The target is the group II intron-interrupted relaxase LtrB C-terminal domain-containing protein from Streptococcus.

Target sequence: MIRQLTNDSRVIPYRRPTVKSLQEKITEINLFIELTEADKKYQDIKDELVKEIAEIDIKLNQINEKIANLNKMAEVLINLKSEDVSSRKLARYDFLKLNLPESITVEQVSEEIRAFQEELNHYLYEYENLIKNLEMFVKVLNDKDFDKKFSIEILLE

Starting minibinder: KKKLTLKKIKKLLKDMDDENSDFVNFLEYMIKRVEKKHDDKDGGGDDEEDLIKILLKFVKFFLRVEKEQ

Here is the predicted structure of the unmutated complex.
Amino acid sequence: MIRQLTNDSRVIPYRRPTVKSLQEKITEINLFIELTEADKKYQDIKDELVKEIAEIDIKLNQINEKIANLNKMAEVLINLKSEDVSSRKLARYDFLKLNLPESITVEQVSEEIRAFQEELNHYLYEYENLIKNLEMFVKVLNDKDFDKKFSIEILLE
Amino acid sequence: KKKLTLKKIKKLLKDMDDENSDFVNFLEYMIKRVEKKHDDKDGGGDDEEDLIKILLKFVKFFLRVEKEQ
């Protein structure tokens, strides 16, 4: 059975962070930046983090679209063998409309879905790490001890 | 001089305990950012130097937090 034809809760779809949560973090960074002389450089770091998150979001959406299209193909291939005459007729129409190869199999489509699900999980891991990096950035910048002057000669011999 | 500073920071991170992995992951991200600016030779030396200064502030903050625990 193809996973996309069942509402399997263990399929990990792309989940976007809430817009409110990201806006709150960006507002905190901007308020801090307005109070310091170094705010341009912190703004640049924030902008790059937000840009990287947006780029991964685009990739996640593209992969989800590919998986959705492959799920359509798998559904058509399964319905070609359905016991219901109406389902077979519709599947035959869709098979021809999608211009699918005559030799294509459900097993081939399922393997391609699995490959894209692995790629999705990879980018979800990167997405989560980038959000954690943005959170750490905000946390450290809001710490009152962060901008204290002190020597670092121990690190720079 | 800048390559030596990054090398020392990378060595320091290697010796760190995994219990502070969120700080280590963030510092590794920052090092990657500095290395990206260095490889983009048209990016300007001022931007790389400023990133290194910011990186050192984060390293110093992290080391103080670790020491207090």

Every structure and change in binding described here is a computational prediction rather than an experimental observation.

The first step combines F26Y and R33F in the binder's second helix. Phe26 rests against the target's Asn133, Met136 and Phe137, while Arg33 forms a salt bridge with target Glu48. Predicted binding by the variant trails that of the parent, here the starting design. The model cannot place it reliably, and either a hydroxyl in a largely nonpolar site or the loss of the charge pair could be responsible.

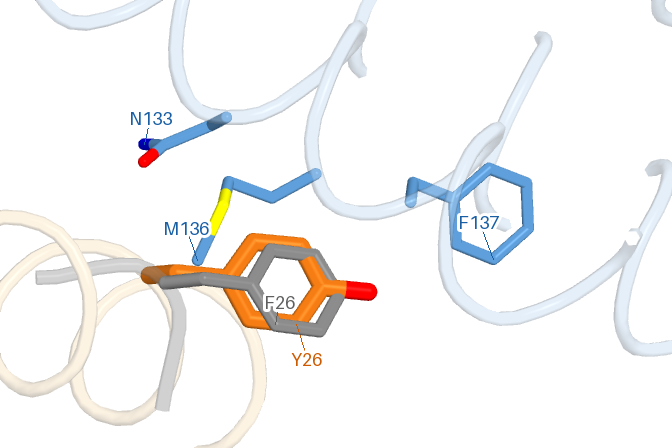
F26Y beside target Asn133, Met136 and Phe137, with the old side chain gray, the new one orange and target residues blue. These views use one predicted model apiece and draw its polar contacts as dashes; the text counts only contacts that most of the models share.

Next, F26Y is paired with K8R in the first helix, where Lys8 grazes the target's Leu156 and Glu157. For this binder, association is predicted to be disfavored relative to the parent. Again the pose is uncertain. Suspicion falls on the shared Tyr26, although it has not been tested alone.

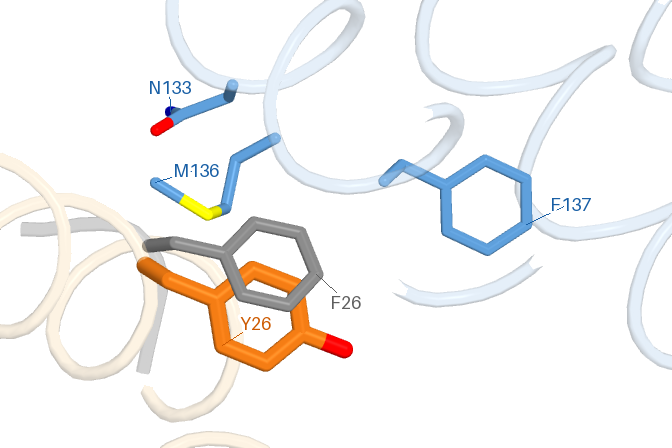
F26Y, superposed on the parent's pose, with target Asn133, Met136 and Phe137.

Y29W and K60L come next. Binder Tyr29 lies against target Leu49, Glu52, Leu130 and Asn133, hydrogen bonding to Glu52; Lys60, in the third helix, touches target Phe150 and Ile152. Together they are predicted to preserve affinity, and the parent stays. The pose shifts, with Trp29 keeping the hydrogen bond but trading Leu130 and Asn133 for Ile45 and Glu48, and Leu60 retaining only Phe150. This looks like an even exchange.

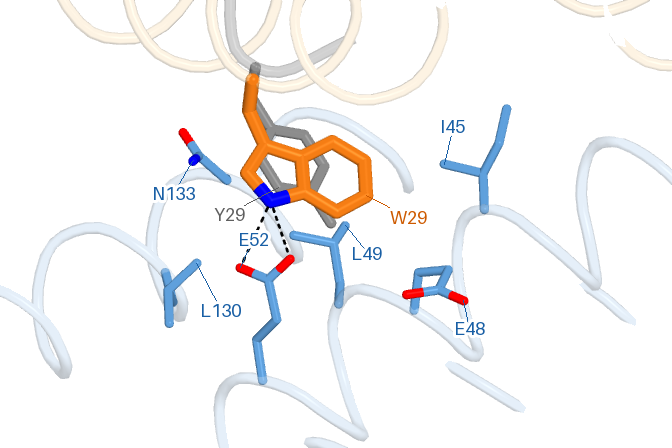
Y29W with target Ile45, Glu48, Leu49, Glu52, Leu130 and Asn133.

D47E lengthens an acidic side chain in the binder's third helix that has no consistent contact with the target. In the model it appears to enhance binding, and the variant becomes the parent. Glu47 just reaches target Lys41, and binder Phe61 picks up target Asp145. Bringing a carboxylate nearer the lysine may help, as may glutamate's greater helix propensity.

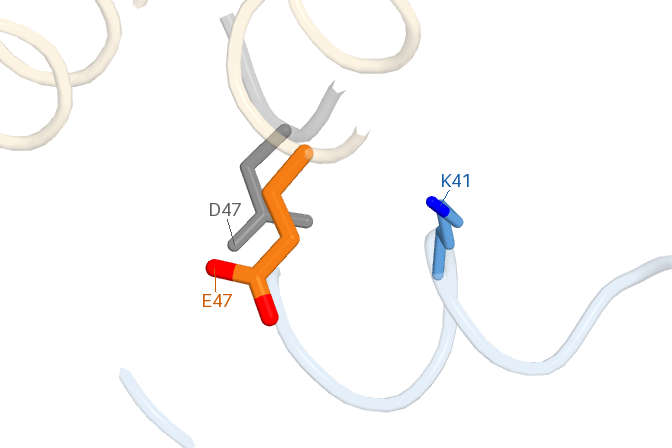
D47E with target Lys41.

I54L changes only the branching of a binder side chain nestled against target Lys41, Tyr42 and Ile45. Predicted binding falls far behind that of the parent, and no dependable pose emerges. Since the two residues are similar in size and hydrophobicity, leucine's shape probably fits this spot poorly.

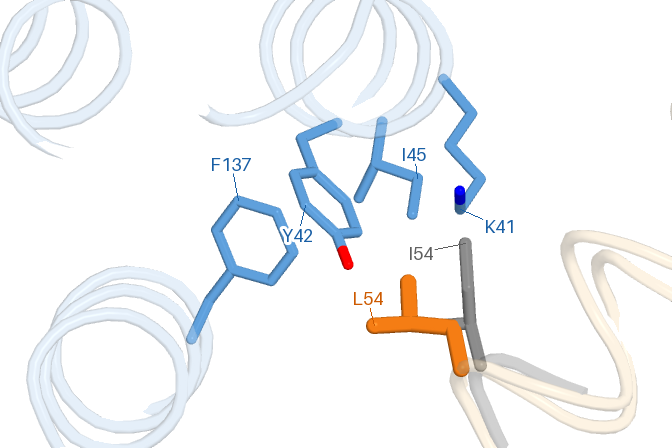
I54L with target Lys41, Tyr42, Ile45 and Phe137.

D22P places a proline in the second helix, where Asp22 brushes target Lys132 and Met136. The computed association is disfavored relative to the parent. Pro22 does settle against Met136, and binder Phe23 gains target Val140, but binder Phe58 loses target Leu141 and Phe62 loses Met136 and Val140. The rigid proline may disturb how both helices meet this nonpolar surface.

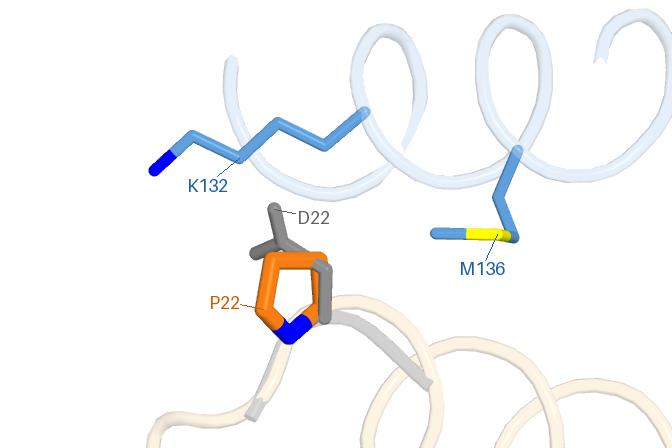
D22P with target Lys132 and Met136.

Y29W returns, now with K57S. Binder Tyr29 still hydrogen bonds to target Glu52, and Lys57 leans on target Phe146 while forming a salt bridge with Asp147. Compared with the parent, the pair is predicted to enhance affinity, and both substitutions are carried forward. Trp29 makes the same contacts as in its earlier appearance, and Ser57 gives up the salt bridge but touches both Phe146 and Phe150. A small residue may let this target loop approach more closely, though the gain cannot be assigned to either substitution.

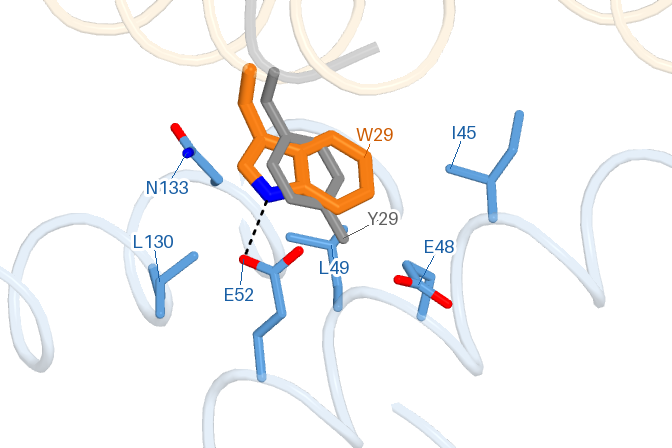
Y29W with target Ile45, Glu48, Leu49, Glu52, Leu130 and Asn133.

K37R keeps the positive charge at a second-helix position that makes no lasting contact with the target. As modeled, it impairs binding severely, leaving the binder's placement uncertain. The contacts offer no explanation.

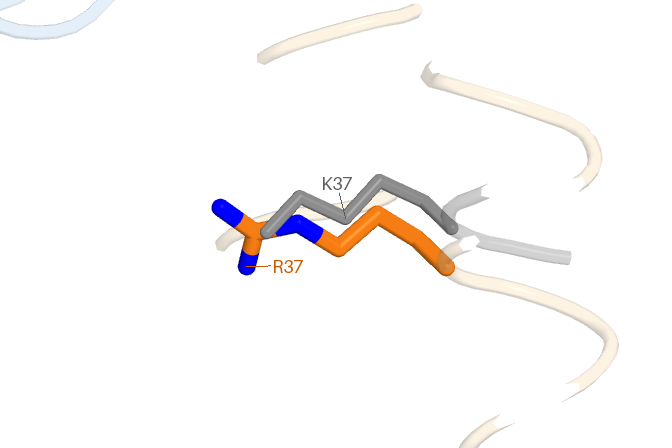
K37R, with no target residue near enough to be drawn.

F23E and F26L replace two aromatics in the second helix. Phe23 touches target Met136, and Phe26 lies against Asn133, Met136 and Phe137, with a backbone hydrogen bond to Asn133. Predicted binding surpasses that of the parent, and both substitutions are kept. The new residues retain these contacts, while binder Met30 loses target Ile45, so the contacts do not account for the gain. Leucine seems sufficient for this site, and position 23 may be exposed enough to accept a charge.

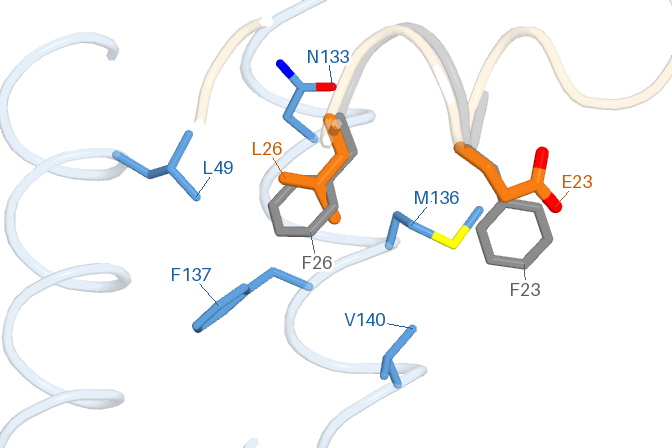
F26L and F23E with target Leu49, Asn133, Met136, Phe137 and Val140.

F58V and F61L do away with two aromatics in the third helix. Phe58 sits against target Phe137, Val140 and Phe146, and Phe61 against Val140, Asp143, Asp145 and Phe146. For the binder carrying both, the modeled association is strongly disfavored, with no trustworthy pose. The smaller side chains probably leave this hydrophobic patch underfilled, though their separate effects are unknown.

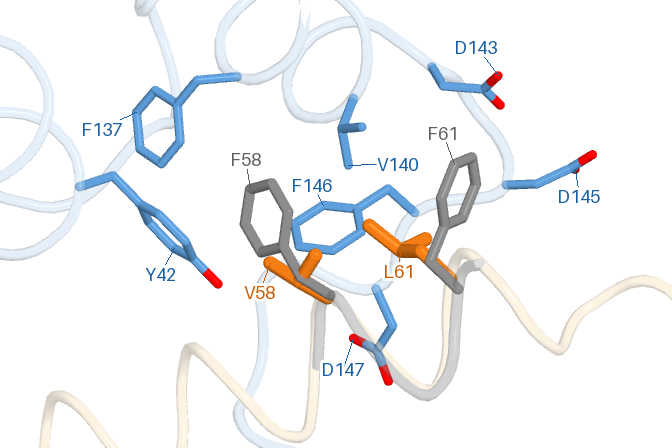
F61L and F58V, superposed on the parent's pose, with target residues including Phe137, Val140, Asp143, Asp145 and Phe146.

L26N puts a polar amide where the binder's leucine meets target Asn133, Met136 and Phe137. It is predicted to reduce affinity sharply, and the model no longer settles on a complex. Phenylalanine and leucine are both accommodated here, whereas the tyrosine and asparagine variants fare worse, which suggests that the site wants a wholly nonpolar side chain.

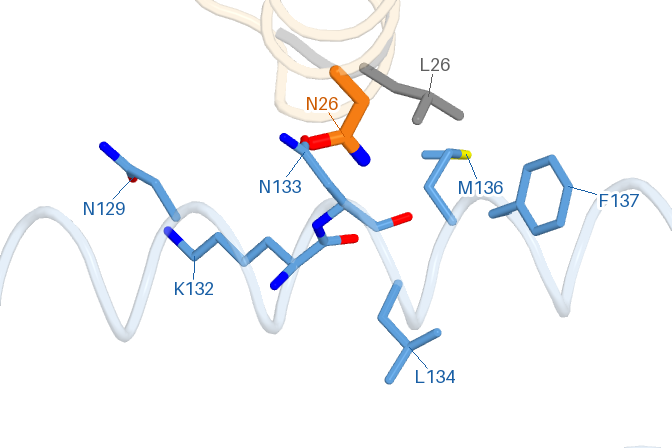
L26N, superposed on the parent's pose, with target residues including Asn133, Met136 and Phe137.

I54Q and V59M alter the binder residues that touch target Lys41, Tyr42 and Ile45, and target Leu155, respectively. In the model they leave binding essentially unaffected, so the parent stands. The pose shifts: Gln54 keeps Tyr42 and Ile45 and hydrogen bonds to target Asp44 and the backbone of Lys41, while Met59 loses touch with the target. Binder Arg33 gains a salt bridge to Asp44, but Asp50 loses its bridge to Lys41. A flexible glutamine may compensate through hydrogen bonding in a way that leucine cannot.

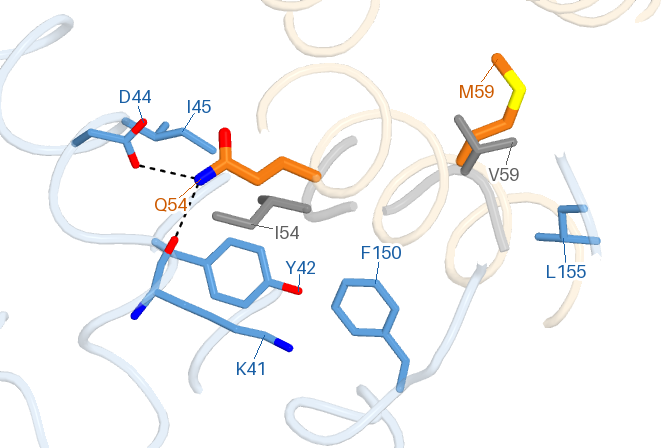
I54Q and V59M with target Lys41, Tyr42, Asp44, Ile45, Phe150 and Leu155.

D22N is then combined with W29V. Binder Asp22 skims target Lys132, Asn133 and Met136, while Trp29 covers Ile45, Glu48, Leu49 and Glu52 and hydrogen bonds to the last. Predicted binding trails far behind the parent's, and the pose is unresolved. Valine offers neither the broad ring nor the hydrogen bond donor that tyrosine and tryptophan share, making it the likelier cause, although D22N may contribute.

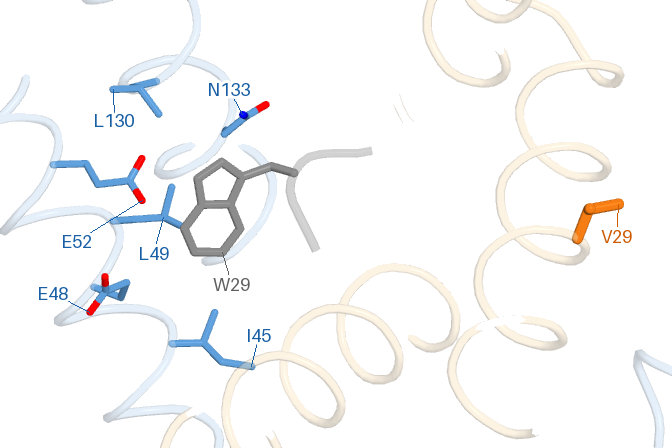
W29V, superposed on the parent's pose, with target Ile45, Glu48, Leu49, Glu52, Leu130 and Asn133.

K60L is now tried alone, in a parent whose Lys60 touches target Leu155. The computed association is on par with the parent's, and the substitution is not kept. Leu60 finds no regular partner, suggesting that this position contributes little.

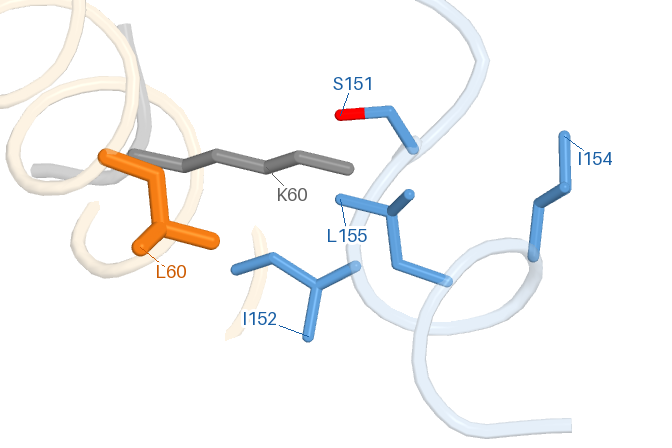
K60L with target Ser151, Ile152, Ile154 and Leu155.

K8R and D50S each alter a salt bridge: binder Lys8 pairs with target Glu157 and touches Leu156, and Asp50 pairs with target Lys41. They are predicted to preserve affinity, and the parent is unchanged. Arg8 only grazes Leu155 and Leu156, Ser50 still touches Lys41, and binder Phe58 gains target Tyr42. Both bridges are gone, so neither seems essential. The tolerance of Arg8 also supports Tyr26 as the problem in their earlier pairing.

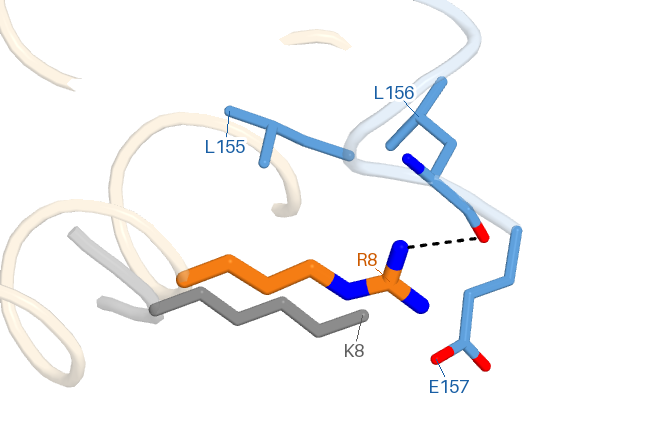
K8R with target Leu155, Leu156 and Glu157.

D50I and L51D swap the order of an acidic and a nonpolar residue in the third helix. Asp50 is paired with target Lys41, and Leu51 touches target Ile45. As modeled, the swap enhances binding, and this variant becomes the parent. Asp51 takes over the salt bridge, while Ile50 lies against Lys41 and target Phe150. Binder Arg33 also gains Ile45, though it and binder Lys37 now sit near the like charge of Lys41. Keeping the charge pair while adding nonpolar contact with Phe150 plausibly outweighs that repulsion.

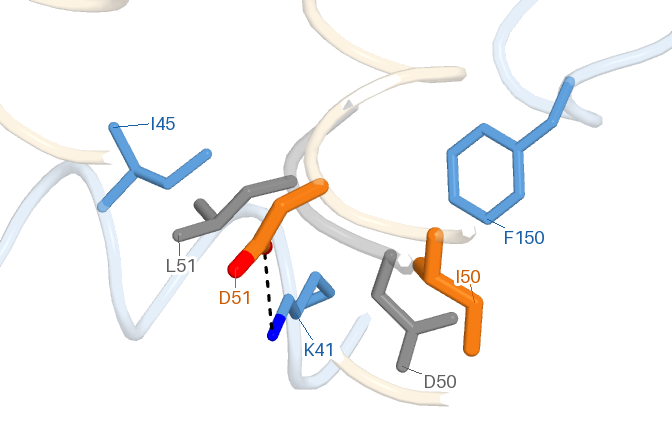
D50I and L51D with target Lys41, Ile45 and Phe150.

K60L is next paired with R64E. In this parent Lys60 touches target Ile152, and Arg64 has no persistent partner. Predicted binding resembles that of the parent, which is retained. Leu60 glances off target Ile154, Glu64 remains free, and binder Ile54 loses target Ile45. Both substituted positions appear peripheral.

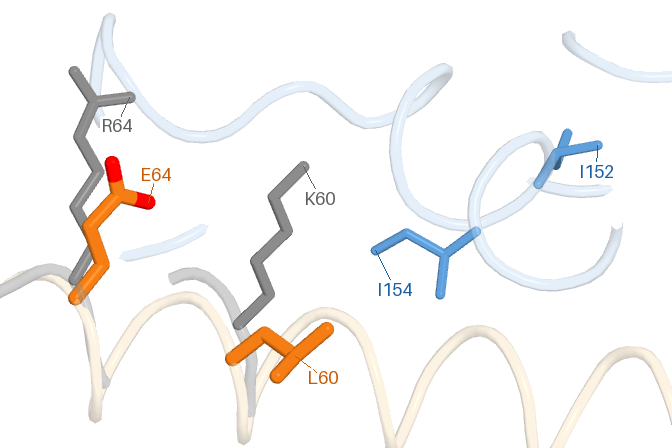
K60L and R64E with target Ile152 and Ile154.

I54L returns alongside F58E. Binder Ile54 now contacts target Lys41, Tyr42, Ile45 and Phe150, and Phe58 still meets Phe137, Val140 and Phe146. The modeled association is strongly disfavored relative to the parent, and no reliable pose is found. Burying a carboxylate among nonpolar residues should be costly, but I54L alone already caused a large predicted drop, so the effect of F58E cannot be separated.

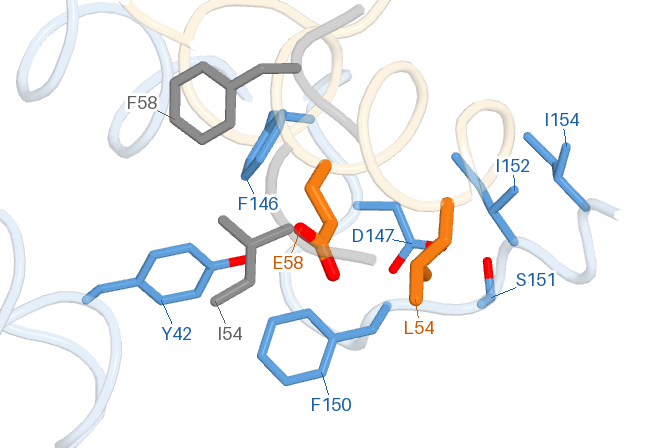
F58E and I54L, superposed on the parent's pose, with target residues including Tyr42, Phe146 and Phe150.

K41E and R64E reverse the charges of the binder's own Lys41, in a loop, and Arg64, neither of which holds a contact with the target. They are predicted to preserve affinity, and neither is adopted. The glutamates also stay clear of the target, which probably explains the indifference.

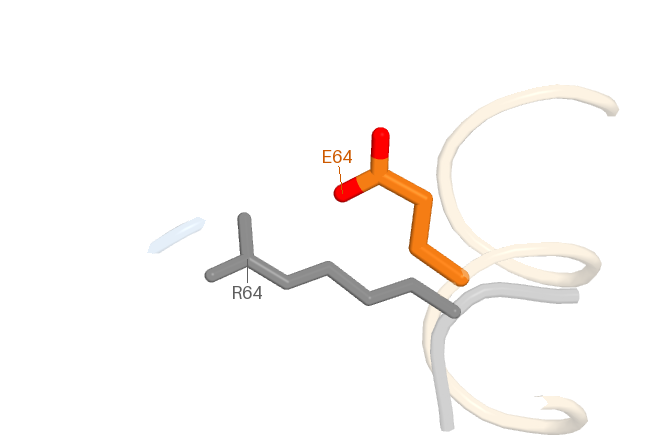
R64E, with no target residue near enough to be drawn.

The best design overall is therefore the one produced by the D50I and L51D step, which also carries F23E, F26L, Y29W, D47E and K57S. It is predicted to bind far better than the starting design, with a confidently modeled interface.

Final sequence: KKKLTLKKIKKLLKDMDDENSDEVNLLEWMIKRVEKKHDDKDGGGDEEEIDIKILLSFVKFFLRVEKEQ

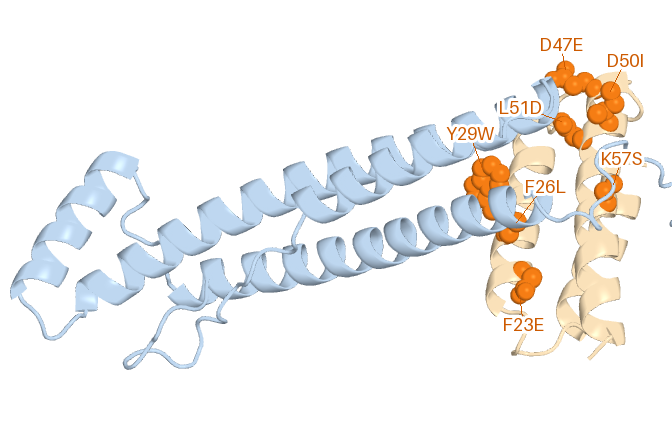
The final complex, with the target pale blue, the binder pale orange and the side chains that differ from the start as orange spheres.

For this target, the predictions favor a largely nonpolar face built from the binder's second and third helices. Position 26 suits leucine or phenylalanine against target Met136 and Phe137, and position 29 suits tryptophan or tyrosine, able to cover target Leu49 and hydrogen bond to Glu52. Phenylalanines at 58 and 61 are best kept against target Val140 and Phe146. Position 54 favors isoleucine against target Tyr42 and Ile45, with glutamine tolerated in a shifted pose. Around this core, the model favors acidic residues at 47 and 51 near target Lys41, and the improved designs carry Ile50 and a small Ser57 beside the target's Phe146 to Phe150 loop. Positions 8, 60 and 64 appear permissive.

The predictions argue against polar groups at 26, leucine at 54, proline at 22 and, for no evident reason, arginine at 37. Variants that replace the rings at 29, 58 or 61 with smaller or charged side chains also fare poorly in the model, though those substitutions were only tried in pairs.